# Substitutions in a nanobody designed against a bacterial cytoplasmic protein

The target was a bacterial cytoplasmic protein, or possibly one domain of it, and the binder was a 115-residue nanobody. All structures and outcomes below were predicted by computation, and none was tested experimentally.

Target sequence: MEKTVLFAFRGDPLCFVHVLLNALDLKRRGQEGLIVLEGESVKLVGPMSESGHFLNPLYKKAKEAGLIYGACKACATKLDALAPIEKEGIPLVGDMANHPSMGAFIEKGYKIITF

Starting nanobody: EVQLVESGGGLVQTGDSLRLSCAASGSTFGISVMAWFRQAPGKQRELVARVFRSGLTAYADFAKVRFTISRDTAKQTVYLQMSSLRPEDTAVYYCAVNRGYTQYWGQGTQVTVSS

Co-folded model of the target and the binder:
Amino acid sequence: MEKTVLFAFRGDPLCFVHVLLNALDLKRRGQEGLIVLEGESVKLVGPMSESGHFLNPLYKKAKEAGLIYGACKACATKLDALAPIEKEGIPLVGDMANHPSMGAFIEKGYKIITF
Amino acid sequence: EVQLVESGGGLVQTGDSLRLSCAASGSTFGISVMAWFRQAPGKQRELVARVFRSGLTAYADFAKVRFTISRDTAKQTVYLQMSSLRPEDTAVYYCAVNRGYTQYWGQGTQVTVSS
Repeated sequence: MEKTVLFAFRGDPLCFVHVLLNALDLKRRGQEGLIVLEGESVKLVGPMSESGHFLNPLYKKAKEAGLIYGACKACATKLDALAPIEKEGIPLVGDMANHPSMGAFIEKGYKIITF
Repeated sequence: EVQLVESGGGLVQTGDSLRLSCAASGSTFGISVMAWFRQAPGKQRELVARVFRSGLTAYADFAKVRFTISRDTAKQTVYLQMSSLRPEDTAVYYCAVNRGYTQYWGQGTQVTVSS
């Protein structure tokens, strides 16, 4: 089974729609496509969780499929996104100086794609 | 449909260890994620740990040091090894799995940690 992790850095919803679409497409193809929220993308969790946000249907589908691996601990702290991330049950990841390590995924055979 | 049966909960003392088990049955082919959540009285349900089909794990901060999640793919069973238990770990622990685009939940098992 092919394994991919999508690291999302940008807080632009028009960029993030592609992260959600590609994670879901990888799953449809029988592959593992996980999402790591980094940088300003951590700020999207609150808005996306609300039913009026245009990303909400894709976000909910990805979340219910178990595709959201976690969010950067340092970024969520610095950008005041901790509360919405905790409310959504998204783990905080900080294994590399409070940031998610790409190297840890590489060691486990994941391909890395950044957005 | 997926059915989940949790076991291993109970009353223990501070410092004790417990191992929770959750067996999945029914339509278990294609389970991508197995997880443990917990809900303490008066609090929202929160993620404890996840294990992905690839073997990748993710932990809540409170669980990283003291808890270990693992899965037996052949038995479709997920385990939570809890050590150095504290009164604040008192909660109902729920097993959850993701199959396709649906998350399934167990009925929960009570863990009570006395002083």

Numbering runs sequentially along each chain rather than following an antibody scheme. The target site combined helical residues (including L24, K27, K61, E64, A65, K73, F105 and K108), strand residues (K3, E32 and L34) and loop residues (including M1, G66, I68, Y69, G89, P91 and Y110).

The nanobody initially placed CDR2 around target Y69 and CDR3 against the helices, while its framework D61 formed a salt bridge with target K73. Each mutant was built from and compared with the template, the best design up to that point. All substitutions were in the nanobody.

## S32A+R53K

According to the prediction, S32A+R53K bound less well than the template. In CDR1, alanine only grazed target K27 and A65, as serine had. In CDR2, R53 had rested against target M1, whereas lysine merely brushed target E32. The lost packing may explain the decline, although neither substitution was tested alone.

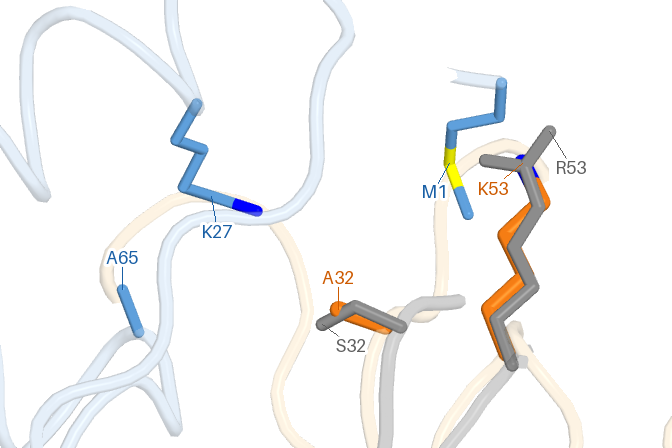
R53K and S32A near target M1, K27 and A65, with old side chains in gray, new ones in orange and target residues in blue. Dashes in these pictures mark polar contacts in a single prediction; some don't hold up in repeat predictions, and the text doesn't count them.

## T102K

T102K improved predicted binding and became the template. This CDR3 position made only marginal contact with target E64, as either threonine or lysine. A positive charge might suit the nearby glutamate, but no salt bridge appeared, and the contacts left the gain unexplained.

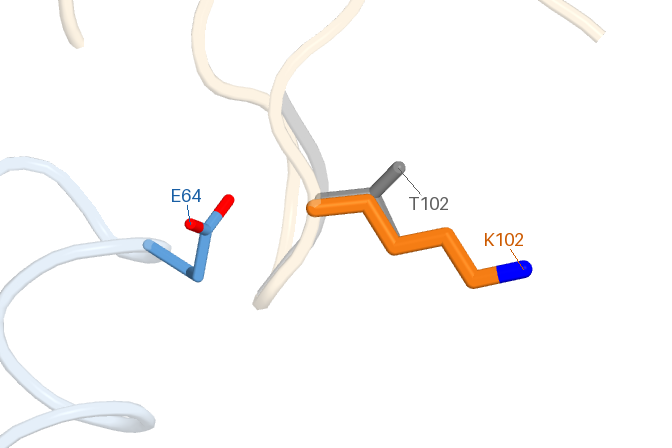
T102K beside target E64.

## L56K+K102Q

Our calculations indicated that L56K+K102Q strongly disfavored complex formation, yielding no reliable pose. L56 in CDR2 had nestled among target Y69, F105, K108 and Y110. Lysine would bring a charge into this largely aromatic pocket, close to another lysine. That seemed a likelier cause than the glutamine at peripheral position 102.

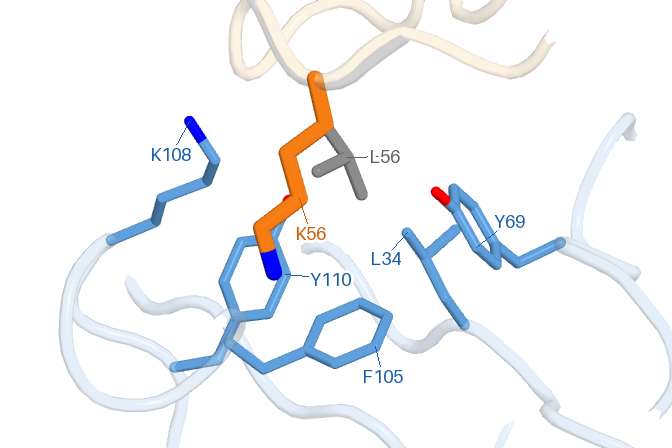
L56K laid onto the earlier pose, among target L34, Y69, F105, K108 and Y110.

## L56I+Y101F

For L56I+Y101F, predicted affinity was far lower than the template's, and the nanobody could not be placed with confidence. Both changes were conservative, but both affected extensive contacts. Isoleucine branches closer to the backbone than leucine and may have fitted the pocket poorly. Phenylalanine removed the hydroxyl of CDR3 Y101, which had lain against target L24, K27, K61 and A65.

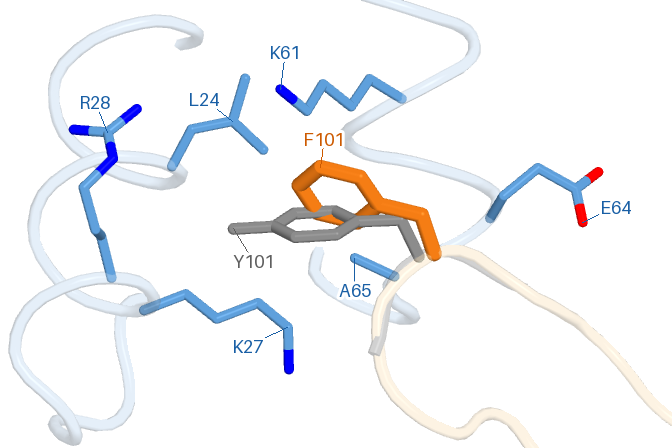
Y101F laid onto the earlier pose, near target L24, K27, K61 and A65.

## F52Y+Q103M

Relative to the template, F52Y+Q103M was predicted to bind better, and both substitutions were carried forward. Tyrosine preserved the packing of CDR2 position 52 against target L34 and Y69 while adding a hydroxyl. Methionine in CDR3, like glutamine, scarcely reached target E64. Nanobody V33 lost its packing against target G66, and no new contact accounted for the gain.

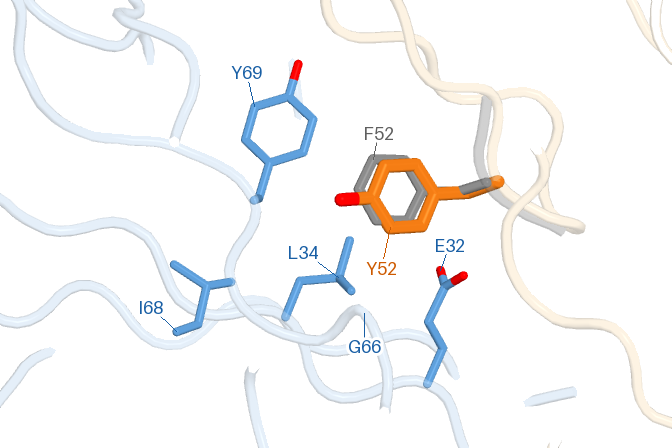
F52Y with target E32, L34, G66, I68 and Y69.

## T57M

With T57M, modelled binding held about steady, and the template was retained. This CDR2 residue hydrogen-bonded to target Y69 through its backbone both before and after, which probably explains why the side chain mattered little. Elsewhere, nanobody N98 gained packing against target G66.

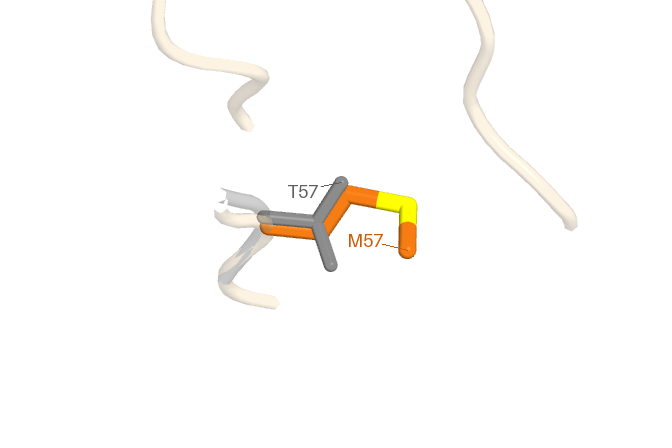
T57M, with no target residue close enough to be drawn.

## R53S+Y101I

The prediction placed R53S+Y101I below the template. Serine at position 53 only skimmed target M1 and E32. Isoleucine at 101 kept target K27 but lost L24, K61 and A65, suggesting that it could not span the surface covered by a ring.

Nanobody R50 also lost its hydrogen bonds to the backbone of target I68 and G89, and the salt bridge to target K73 disappeared. New contacts from nanobody S32 to target K27 and nanobody S54 to target Y110 evidently did not compensate.

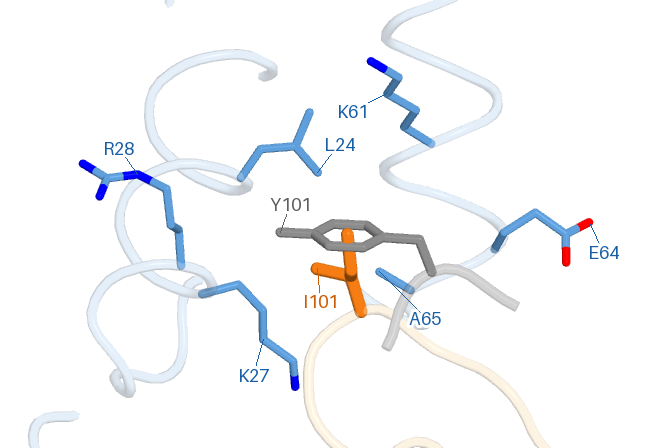
Y101I near target L24, K27, K61 and A65.

## R50Y+N98R

R50Y+N98R was a large setback for predicted binding and gave no dependable pose. R50 in CDR2 had hydrogen-bonded to the backbone of target I68 and G89 and leaned on P91. N98 in CDR3 had bonded to the backbone of target E64 and lain against A65. Tyrosine lacks arginine's multiple hydrogen-bond donors, and arginine may have been too long for position 98. Either could have been responsible.

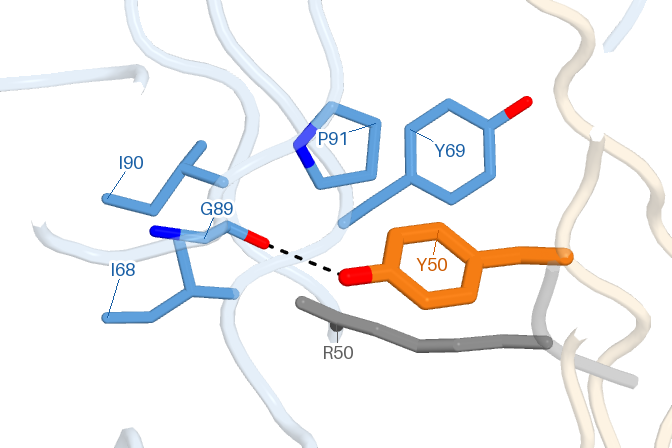
R50Y near target I68, Y69, G89, I90 and P91.

## Y52W+S54N

Our calculations showed Y52W+S54N to be strongly unfavorable for complex formation. Tryptophan kept the packing against target L34 and Y69 and added a hydrogen bond to the backbone of G66. In the same loop, asparagine bonded to target E32 as well as Y110, the partner of S54.

Nanobody V33 and N98 gained packing against target G66, while nanobody R50 lost its bond to target I68. These mostly added contacts did not explain so large a decline, although the bulkier indole may have strained the fit.

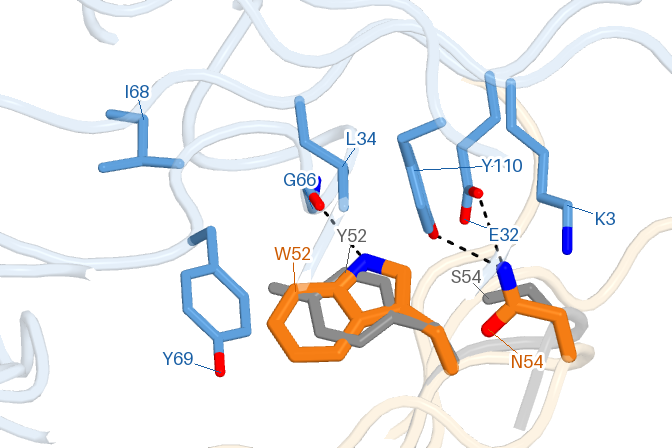
Y52W and S54N near target E32, L34, G66, Y69 and Y110.

## K102S

Predicted affinity for K102S was similar to the template's, so lysine stayed. Serine made the same glancing contact with target E64. Because an uncharged residue did about as well, the earlier gain from T102K probably did not depend on charge attraction.

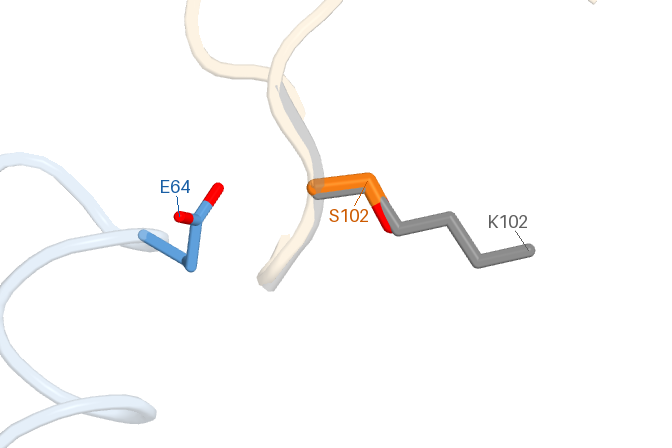
K102S beside target E64.

## Y52R+L56F

Compared with the template, Y52R+L56F was predicted to bind far worse, with no trustworthy placement. Arginine replaced the ring lying against target L34 and Y69 with a flexible, charged chain. Phenylalanine kept position 56 hydrophobic but may have been too large and rigid for the pocket on which leucine had packed. Their effects could not be separated.

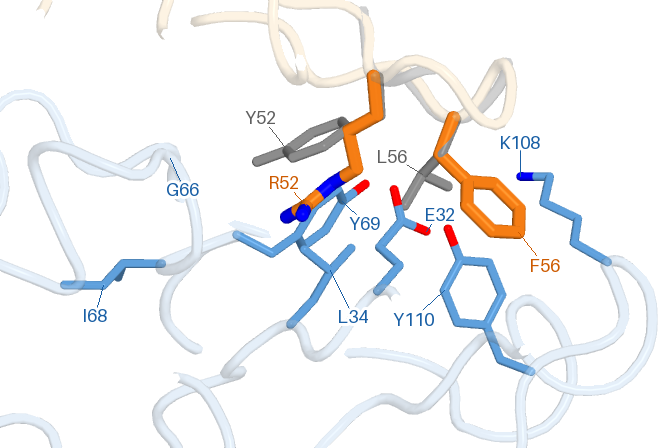
Y52R and L56F laid onto the earlier pose, near target L34, Y69, K108 and Y110.

## S32L+Y52A

With S32L+Y52A, modelled binding worsened sharply and no reliable pose emerged. Alanine removed the ring that had covered target L34 and Y69, plausibly leaving a gap. Leucine also added bulk in CDR1, where serine had only grazed target K27 and A65, so crowding could not be excluded.

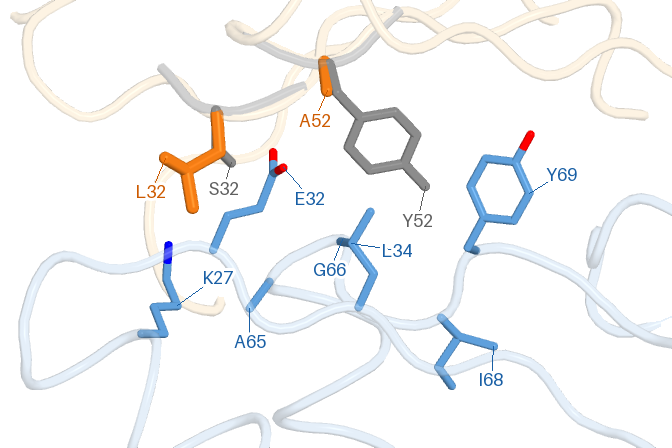
Y52A and S32L laid onto the earlier pose, near target K27, L34, A65 and Y69.

## N98S+Y101F

According to the prediction, N98S+Y101F bound less well than the template. Serine hydrogen-bonded to the backbone of target A65 instead of E64 and gave up the packing against A65. Phenylalanine kept target L24, K27 and K61 but exchanged A65 for R28, suggesting a small shift of CDR3.

Nanobody S32, Y52 and S54 gained contacts with target K27, G66 and Y110, respectively, while nanobody R50 lost its bond to target G89. Since Y101F allowed a pose here, L56I became the stronger suspect in L56I+Y101F.

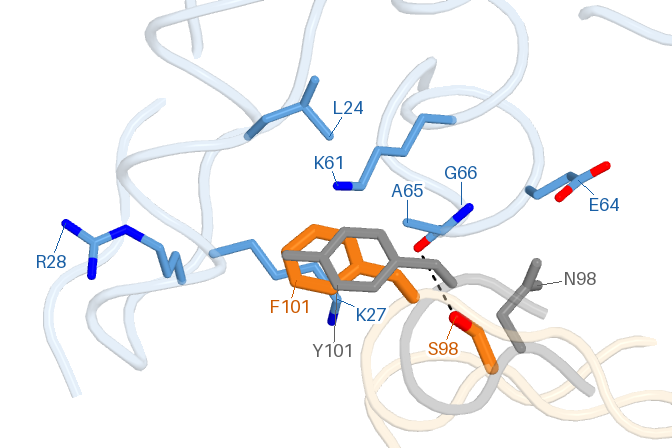
Y101F and N98S near target L24, K27, R28, K61, E64 and A65.

## V33A+G55D

V33A+G55D benefited predicted binding and became the template. Alanine in CDR1 gave up valine's faint contact with target G66, and CDR2 position 55 had no persistent target contact as glycine or aspartate. Nanobody Y52 gained a hydrogen bond to the backbone of target G66, while nanobody R50 lost its bonds to target I68 and G89. The benefit was probably indirect, perhaps through loop positioning, and could not be assigned to either substitution.

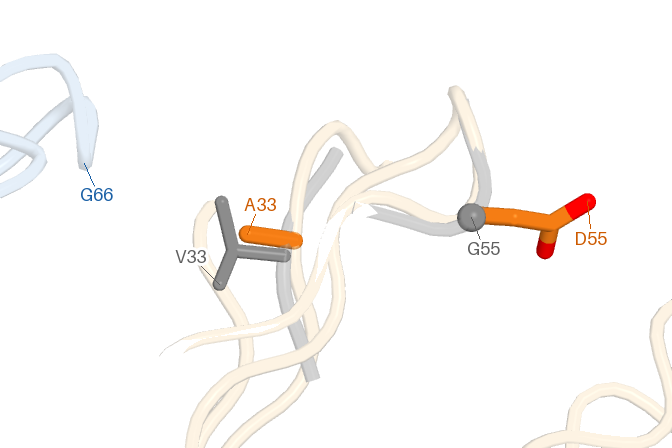
V33A and G55D with target G66.

## L56G

Our calculations indicated that L56G strongly disfavored complex formation, leaving no credible pose. Glycine removed the side chain that had contacted target Y69, F105, K108 and Y110, and it would also make CDR2 more flexible. As a single substitution, it gave the most direct evidence that the modelled interface depended on L56.

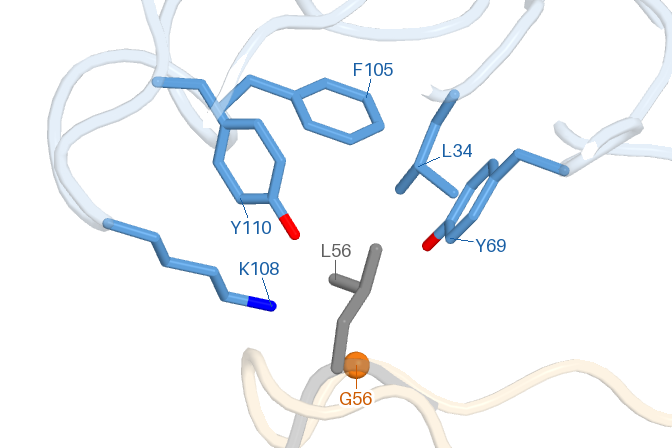
L56G among target L34, Y69, F105, K108 and Y110.

## S54Y+N98H

For S54Y+N98H, predicted affinity was about unchanged, and neither substitution was kept. Tyrosine traded serine's hydrogen bonds to target E32 and Y110 for packing against M1, K3 and E32. Histidine preserved asparagine's bond to the backbone of target E64 and its packing against A65 and G66, adding a backbone contact by hydrogen-bonding to G66. Both may have been adequate replacements, or a gain may have offset a loss.

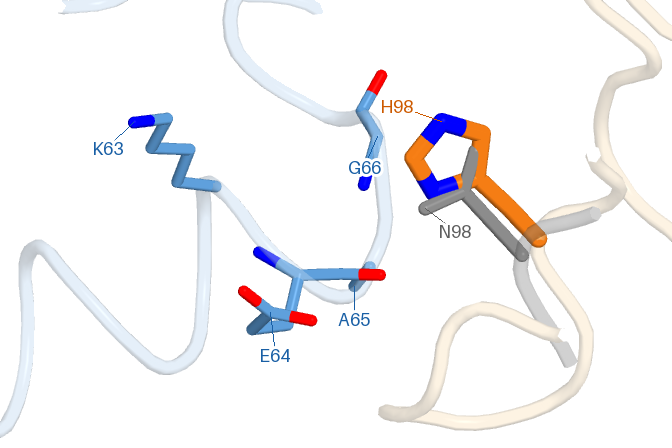
N98H near target K63, E64, A65 and G66.

## Y52D+Y101G

Next to the template, Y52D+Y101G was predicted to bind far worse and could not be positioned reliably. Aspartate put a short, charged group where a ring had covered target L34 and Y69 and bonded to G66. Glycine removed the ring lying against target L24, K27, K61 and A65. Losing both aromatic contacts probably caused the collapse, although their shares were unknown.

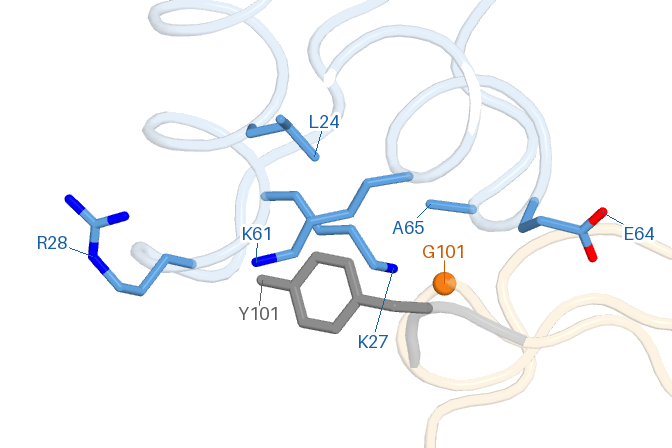
Y101G laid onto the earlier pose, near target L24, K27, K61 and A65.

## Final design

The best design carried V33A+F52Y+G55D+T102K+Q103M. It had a confidently modelled interface and was predicted to bind far better than the starting nanobody.

Final sequence: EVQLVESGGGLVQTGDSLRLSCAASGSTFGISAMAWFRQAPGKQRELVARVYRSDLTAYADFAKVRFTISRDTAKQTVYLQMSSLRPEDTAVYYCAVNRGYKMYWGQGTQVTVSS

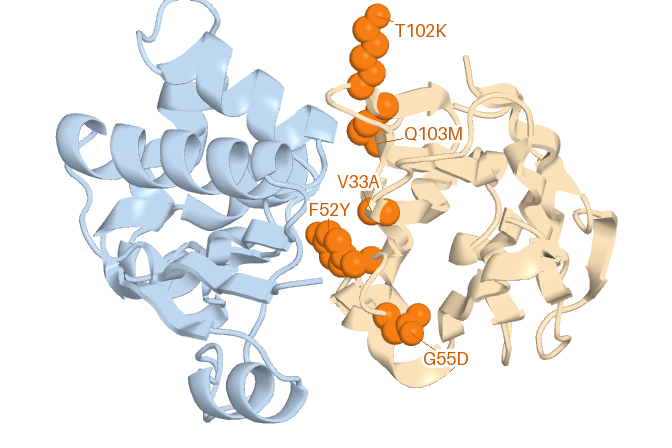
The final complex, with the target in pale blue, the nanobody in pale orange and side chains differing from the start as orange spheres.

## What the predictions favor against this target

The predictions favored three main nanobody contacts. Position 56 called for leucine against target Y69, F105, K108 and Y110, since every mutant replacing it lost its pose. Position 52 suited tyrosine or phenylalanine over target L34 and Y69, with tyrosine also bonding to the G66 backbone. Position 101 suited tyrosine across target L24, K27, K61 and A65. Apart from L56G, this evidence came from paired substitutions.

Around these, the predictions favored a compact hydrogen-bond donor, asparagine or histidine, at nanobody position 98 facing the backbone of target E64, and arginine at 53 against target M1. Nanobody L47 and A58 packed against target P91, and nanobody D61 paired with target K73. Positions 57 and 102, and apparently 54, allowed some variation.

The changes to avoid were shrinking, charging or reshaping L56, putting small, charged or oversized residues at 52, and removing the ring at 101. The predicted gains came from preserving these contacts while adjusting their surroundings, and additional hydrogen bonds alone did not ensure a better design.